Client: My target is a DUF1798 domain-containing protein from Paraliobacillus: MTVKELTIELKETLNQLKDNYFHQDKPENKRDLTFFTYVKEATGPVFQLVEQWEVHTAEEVKKRTLRIHPQQVVSTRENVELLLMHSYYIDVKENRYMNLYNSVMYVLDIILDDLK

The starting design is a 63-residue minibinder: SLKIYIDLENITPEKLKEALKEFDKWVEENPPFGYKEIEEMFAMLAKLLAAKVRIALREAKEQ

In silico complex, binder last:
């Protein structure tokens, strides 16, 4: 997949993740193995998507096809990992979640603008 | 705590399979209870799945 295709898919996935954060209750009993299995299966494809995105995007930054800095690629991957955790388990306040979400979306939108 | 070492640049499919088994065993024996355990679980899951992607990308380039 191209960086453009991966970035579009990552944006769609993160929008779905945000909907989960707003509409799903977090477990009070964190020893629930059934819920953990669900979270592992739900988050696994997103972890793989963001790693694919990071590798291809870092290559394009190195080639100077994209104008973002290498650290923005790394921080975006890290922020997606935090969004995954906060969407299912650690329920941070909405403004902290949305600041993280918006920070990721900002970088992804720059990339899509550069690839138009 | 969960300690599985992963070298993303050099990990083999065999080492990844072993690491995935260790992770699944740890989760079964030590379900996450607190913030720290959840952070450790997510950090390790991210590394395991990054390793899987890295192996797949290396194999695609060799063909």
């Amino acid at each position: 997949m191209t960086v453009k295709e991966l970035t579009i898919e990552l944006k769609e996935t993160l929008n779905q993740l945000k909907d989960n954060y707003f509409h799903q209750d977090k477990p009070e009993n964190k020893r629930d193995l059934t819920f953990f299995t669900y979270v592992k299966e739900a988050t696994g494809p997103v972890f793989q998507l963001v790693e694919q995105w990071e590798v291809h995007t870092a290559e394009e930054v190195k080639k100077r096809t994209l104008r973002i800095h290498p650290q923005q690629v790394v921080s975006t991957r890290e922020n997606v990992e935090l969004l995954l955790m906060h969407s299912y388990y650690i329920d941070v306040k909405e403004n902290r979640y949305m600041n993280l979400y918006n920070s990721v979306m900002y970088v992804l939108d720059i990339i899509l603008d550069d690839l138009k | 705590s969960l300690k599985i070492y992963i070298d993303l640049e050099n990990i083999t499919p065999e080492k990844l399979k072993e690491a995935l088994k260790e992770f699944d065993k740890w989760v079964e024996e030590n379900p996450p209870f607190g913030y720290k355990e959840i952070e450790e679980m997510f950090a390790m899951l991210a590394k395991l799945l990054a390793a899987k992607v890295r192996i797949a990308l290396r194999e695609a380039k060799e063909q």

How does it sit?

Consultant: All structures and binding effects here are inferred by computation, not observed. The binder's second helix lies along a mostly helical site. Its Phe42 meets target Val39, Phe47, Met85 and Tyr89, its Leu45, Ala46 and Leu49 gather around target Phe47, and its Arg54 forms a salt bridge with target Glu51. From the first helix, Phe23 and Val27 cover target Phe36.

Client: What happens on changing binder Asp24 to Ala?

Consultant: The design is predicted to bind far worse. This first-helix aspartate pairs with target Lys40, which alanine cannot do. The variant has no reliable placement, however, so the cause is uncertain. The start remains the template, meaning the best design so far, on which the next is built.

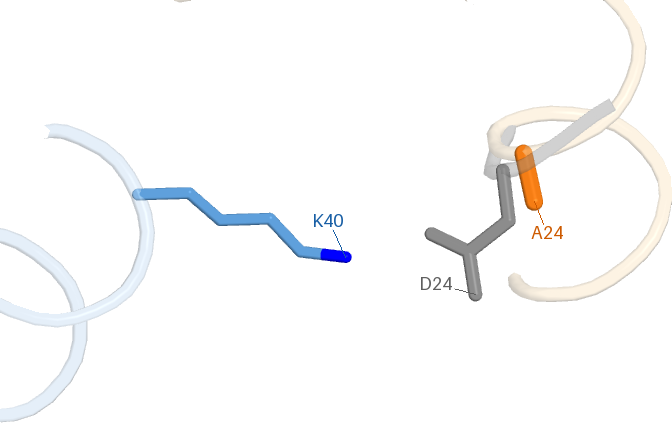
Asp24 to Ala, overlaid on the template pose, with the old side chain gray, the new one orange and target Lys40 blue. Throughout, dashed lines are the polar contacts of just the one model drawn; the description keeps to bonds found in a majority of the models.

Client: And binder Met41 to Leu with Arg54 to Lys, both in the second helix?

Consultant: The modelled interaction gets stronger, and this becomes the template. Leu41 keeps methionine's contact with target Phe36, while Lys54 only grazes target Glu51, giving up the salt bridge and target Val55. Binder Phe33 gains a backbone hydrogen bond with target Arg31 and contact with Phe36, although binder Asp24 loses its bridge. Neither substitution can take the credit from this pair alone.

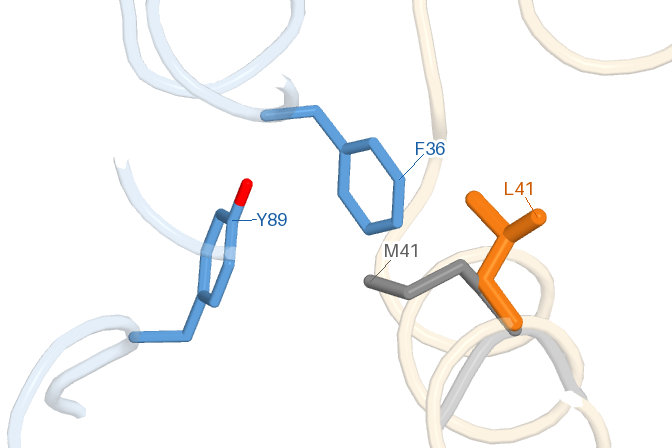
Met41 to Leu, beside target Phe36 and Tyr89.

Client: What about binder Phe42 to His, mid-interface?

Consultant: It is predicted to be very damaging. The template's phenyl ring nestles among target Val39, Leu84, Met85 and Tyr89. Polar histidine probably suits that greasy patch poorly, and the variant cannot be placed with confidence.

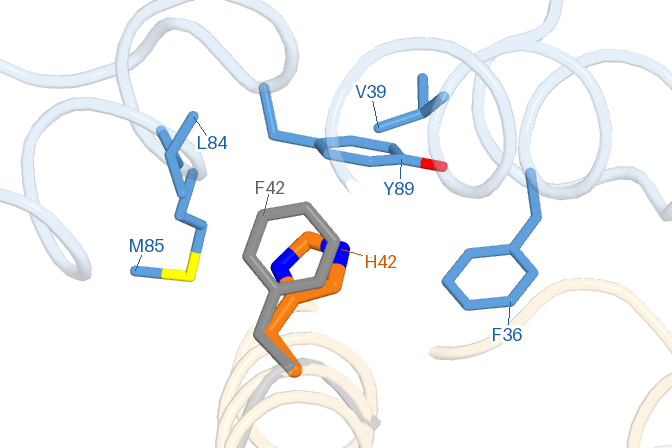
Phe42 to His on the template pose, among target Phe36, Val39, Leu84, Met85 and Tyr89.

Client: Suppose the second helix takes Ile38 to Leu and Ala46 to Ile.

Consultant: That design is far inferior by the score. In the template, Ile38 rests against target Met85 and Tyr89, and Ala46 against target Phe47. Altered branching or added bulk might spoil the fit, but no dependable structure emerges to tell us.

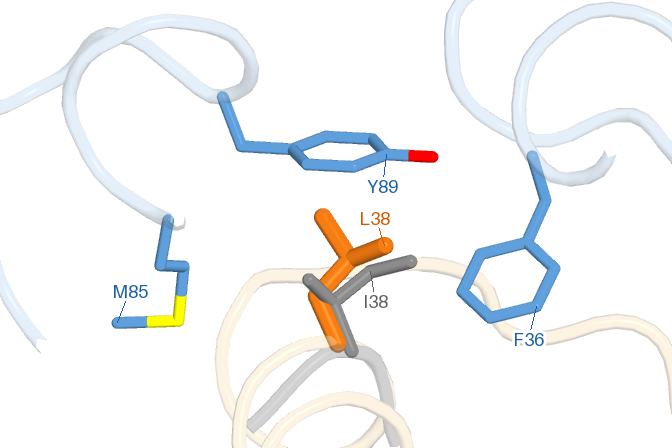
Ile38 to Leu on the template pose, near target Phe36, Met85 and Tyr89.

Client: What if binder Leu41 goes back to Met?

Consultant: The modelled interaction gets much weaker. Both residues touch target Phe36, but with methionine the binder's loop loses contacts with target Leu33 and Phe36 and a hydrogen bond to Arg31, even as binder Asp24 regains its bridge. This isolates a benefit of leucine, whose branched shape may help seat the loop.

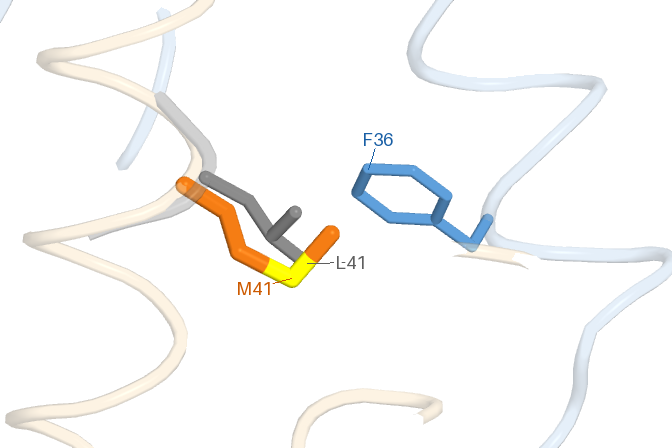
Leu41 to Met, beside target Phe36.

Client: In that loop, how does Pro31 to Lys fare?

Consultant: It is predicted to bind far worse. Proline lies against target Asp32 and Leu33, whereas the lysine variant's position is unresolved. Proline restricts the backbone, so it plausibly holds the loop in a useful shape.

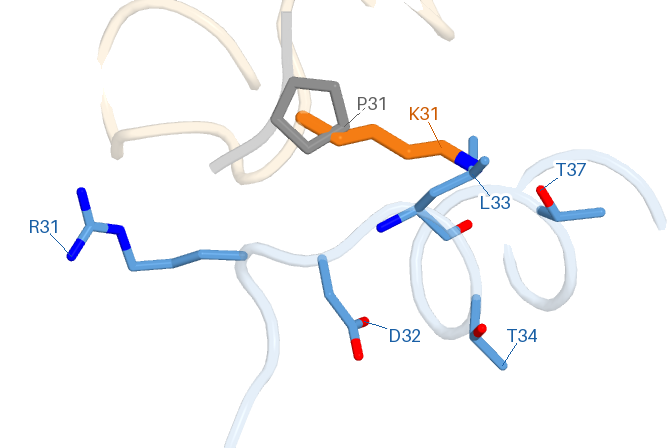
Pro31 to Lys on the template pose, near target Arg31, Asp32 and Leu33.

Client: And binder Ile38 to Phe, by itself?

Consultant: The predicted damage is large. Isoleucine's contacts with target Met85 and Tyr89 give way to an uncertain arrangement. Both side chains are hydrophobic, which suggests that size or shape matters here.

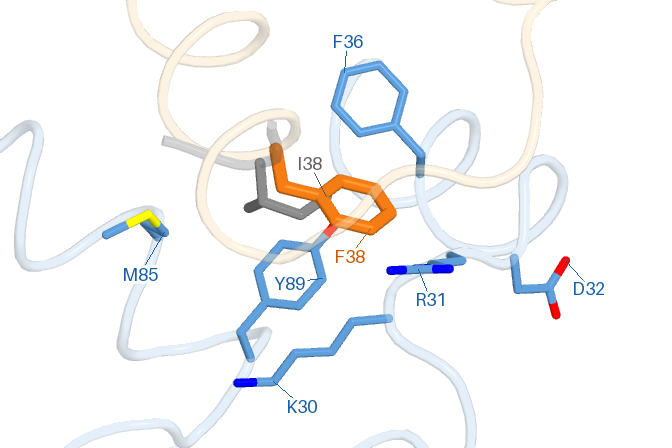
Ile38 to Phe, with target residues including Phe36, Met85 and Tyr89.

Client: Next door, what does binder Glu39 to Ala do?

Consultant: The modelled interaction weakens sharply. Glutamate leans on target Met85, which alanine scarcely reaches, so side-chain length may matter. Binder Tyr35 gains target Lys30, but contacts with target Leu33 and Gln48 disappear, along with a backbone hydrogen bond to Arg31.

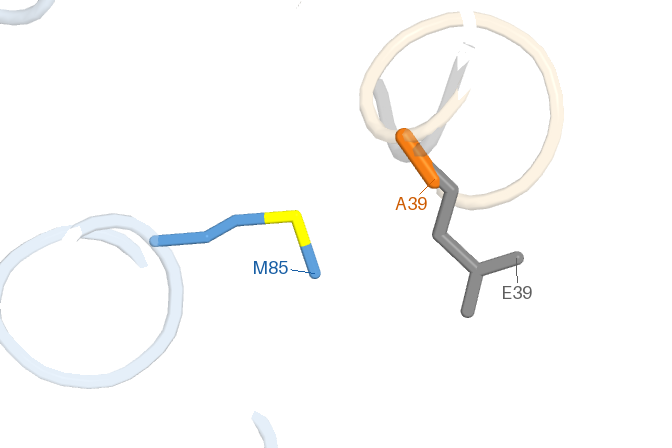
Glu39 to Ala, beside target Met85.

Client: How about Gly34 to Ser in the binder's loop, together with Lys54 to Arg?

Consultant: The pair is predicted to be advantageous and becomes the template. Arg54 restores the salt bridge with target Glu51, and binder Leu57 picks up target His56. Serine, like glycine, only skims target Arg31. The contacts point toward arginine's longer reach, but the two effects are not separated.

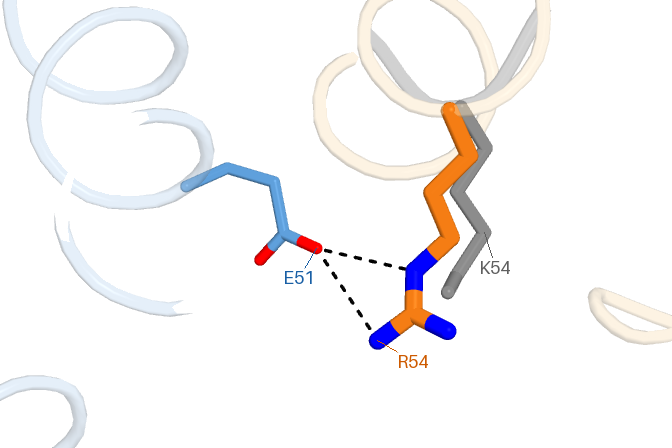
Lys54 to Arg, beside target Glu51.

Client: What of Tyr35 to Asp, early in the binder's second helix?

Consultant: It is predicted to be tolerated, ranking about level, so the template keeps tyrosine. Contact with target Tyr89 is exchanged for salt bridges with target Lys30 and Arg31. Charge pairing may roughly repay the lost aromatic packing.

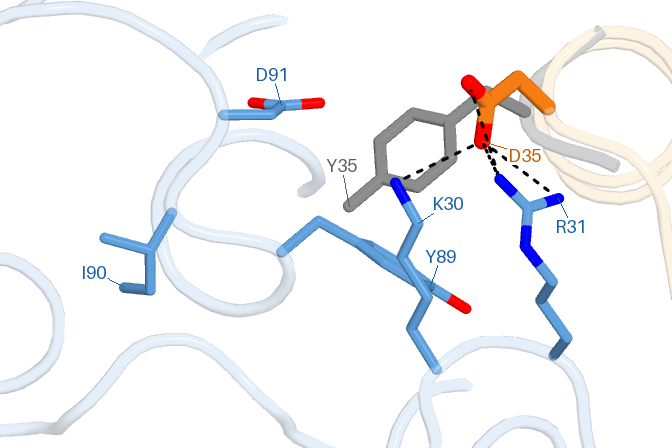
Tyr35 to Asp, near target Lys30, Arg31 and Tyr89.

Client: And binder Glu39 to Asp with Arg54 to Leu?

Consultant: Predicted binding is much worse, with no trustworthy bound arrangement. Aspartate has less reach than the glutamate touching target Met85, and leucine cannot replace arginine's salt bridge with target Glu51. Either or both could be responsible.

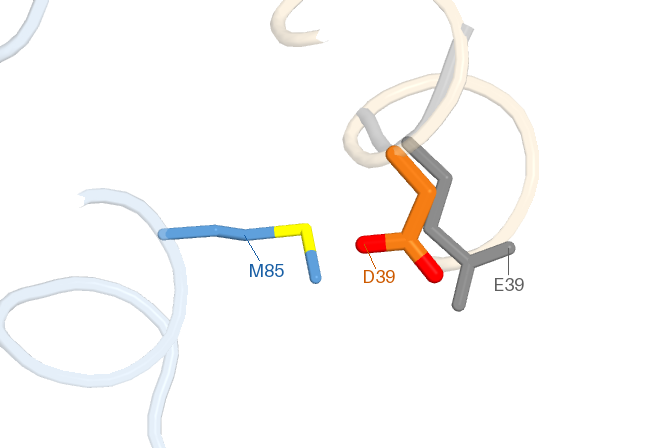
Glu39 to Asp on the template pose, beside target Met85.

Client: Farther along the second helix, what about Leu49 to Tyr and Val53 to Arg?

Consultant: By the score, that is far inferior. Tyr49 keeps leucine's contacts with target Gly44, Phe47 and Gln48, while Arg53 keeps target Glu51 and Gln52 but loses Gln48. Despite gains elsewhere, binder Ala50 and Arg54 let go of target Glu51, and binder Leu57 of target His56. The added bulk may displace this end of the helix.

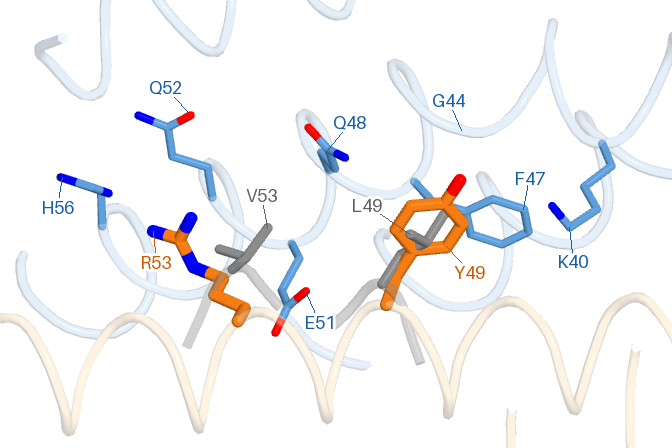
Leu49 to Tyr and Val53 to Arg, near target Phe47, Gln48, Glu51 and Gln52.

Client: How do binder Leu45 to Val and Leu49 to Phe compare with the template?

Consultant: Together they are predicted to be highly damaging, and the new contacts cannot be assigned. Both leucines adjoin target Phe47, with Leu45 also reaching target Lys40. Shortening one and enlarging the other may upset the fit around that ring.

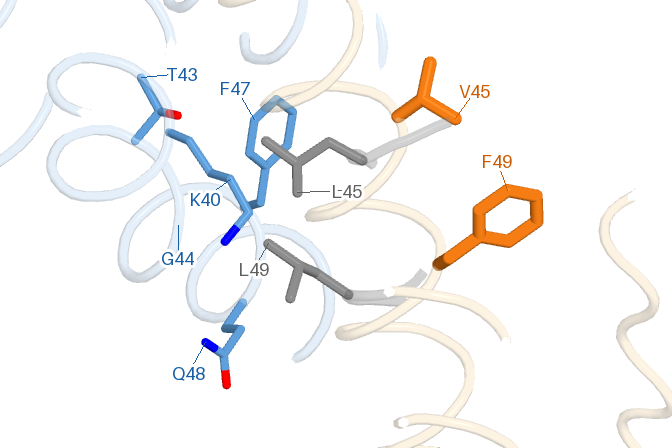
Leu45 to Val and Leu49 to Phe on the template pose, near target Lys40, Gly44, Phe47 and Gln48.

Client: What about Pro32 to Tyr in the loop, with Ala46 to Phe in the second helix?

Consultant: This design is predicted to bind worse. Tyr32 keeps proline's contact with target Arg31, hydrogen-bonds to it and reaches Asp32. Phe46 extends beyond target Phe47 to Thr43, Glu81, Leu84 and Met85. Yet binder Phe23 leaves target Phe36, and binder Glu39 leaves target Met85, so the new contacts may come at the expense of the existing fit.

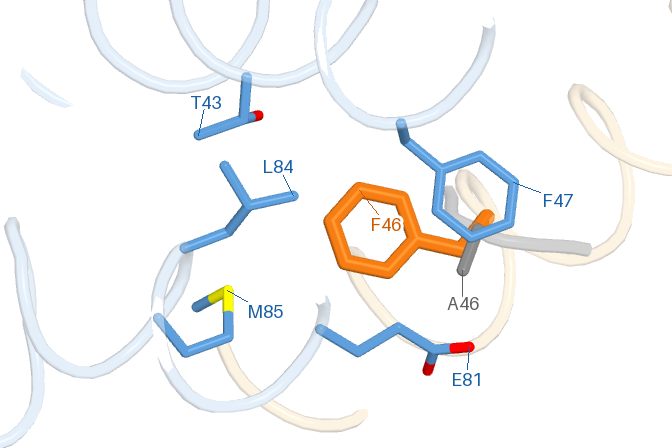
Ala46 to Phe, among target Thr43, Phe47, Glu81, Leu84 and Met85.

Client: In the first helix, what does Phe23 to Trp do?

Consultant: The modelled interaction is about unchanged, and the template stands. Tryptophan likewise covers target Phe36 and Lys40. Gains such as binder Asp24's salt bridge may be offset by binder Leu45 losing target Lys40 and Phe47, and binder Glu39 losing target Met85.

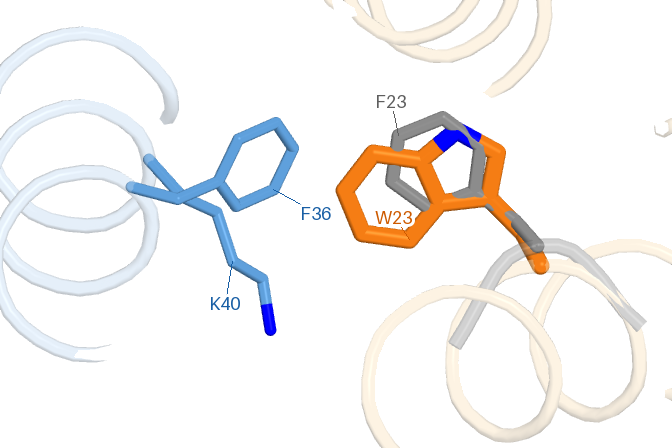
Phe23 to Trp, beside target Phe36 and Lys40.

Client: And Lys52 to Leu, in the binder's second helix?

Consultant: It is predicted to bind far worse. Lysine only brushes target Gln48, and the variant finds no convincing placement, so the contacts do not explain this result.

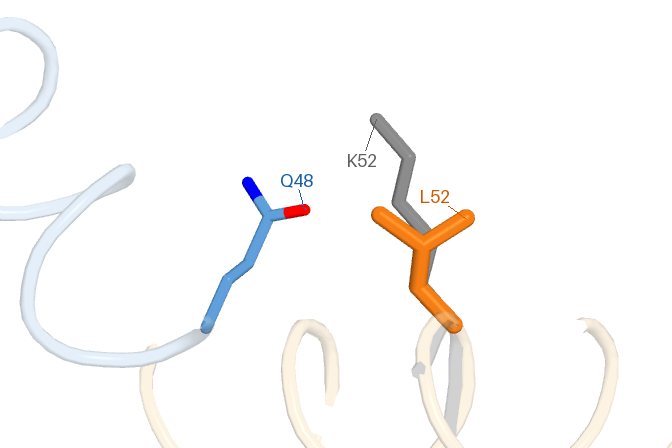
Lys52 to Leu on the template pose, beside target Gln48.

Client: What happens with Val27 to Leu, in the first helix?

Consultant: That is predicted to be tolerated, with no clear gain, so valine stays. Either hydrophobic side chain meets target Phe36, suggesting some spare room. Binder Phe33 adds a contact with target Asp32 without evident benefit.

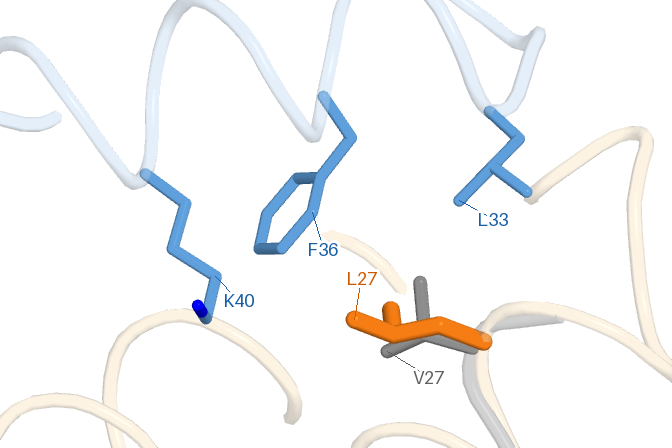
Val27 to Leu, near target Leu33, Phe36 and Lys40.

Client: How about binder Leu49 to Asn?

Consultant: The modelled interaction gets stronger, making this the template. Asparagine retains the contacts with target Gly44, Phe47 and Gln48 and adds a hydrogen bond to Gln48. Binder Glu39, Leu45 and Ala46 also gain target Ile90, Phe36 and Glu81, respectively. A compact amide seems to suit this partly polar spot.

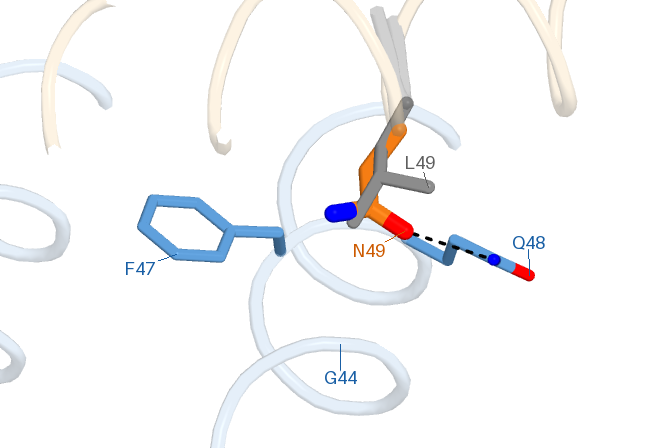
Leu49 to Asn, beside target Gly44, Phe47 and Gln48.

Client: Which design is best overall?

Consultant: That one, which is predicted to bind far better than the start and has a confidently modelled interface. It carries Gly34 to Ser, Met41 to Leu and Leu49 to Asn: SLKIYIDLENITPEKLKEALKEFDKWVEENPPFSYKEIEELFAMLAKLNAAKVRIALREAKEQ

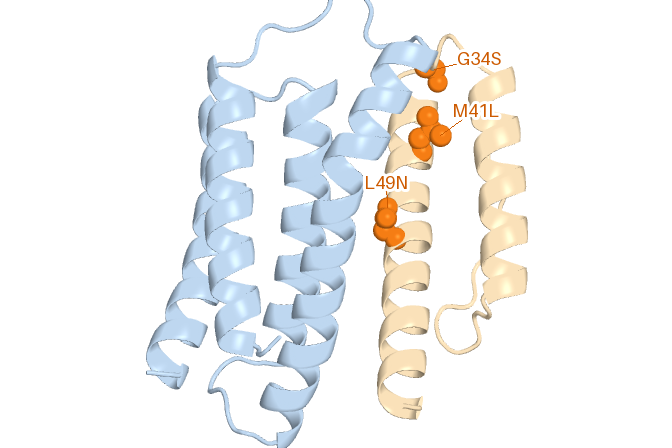
The final complex, with the target pale blue, the binder pale orange and side chains differing from the start as orange spheres.

Client: So what does this target want from a binder?

Consultant: The predictions favor a closely fitted hydrophobic centre. Binder Phe42 sits among target Val39, Phe47, Leu84, Met85 and Tyr89, flanked by binder Ile38, Leu45 and a small Ala46. Target Phe36 takes leucine over methionine at binder position 41, with an aromatic residue at 23 and valine or leucine at 27.

Around that centre, they favor binder Asn49 hydrogen-bonding to target Gln48, binder Arg54 pairing with target Glu51, and binder Glu39 reaching target Met85. The binder's loop does well with Pro31 and backbone hydrogen bonding to target Arg31, while its position 35 accepts tyrosine or aspartate.

They argue against histidine at binder position 42, phenylalanine at 38, lysine at 31, alanine at 24 or 39, and leucine at 52. Extra bulk at 46, 49 and 53 also looks unfavorable, though that evidence comes only from paired substitutions.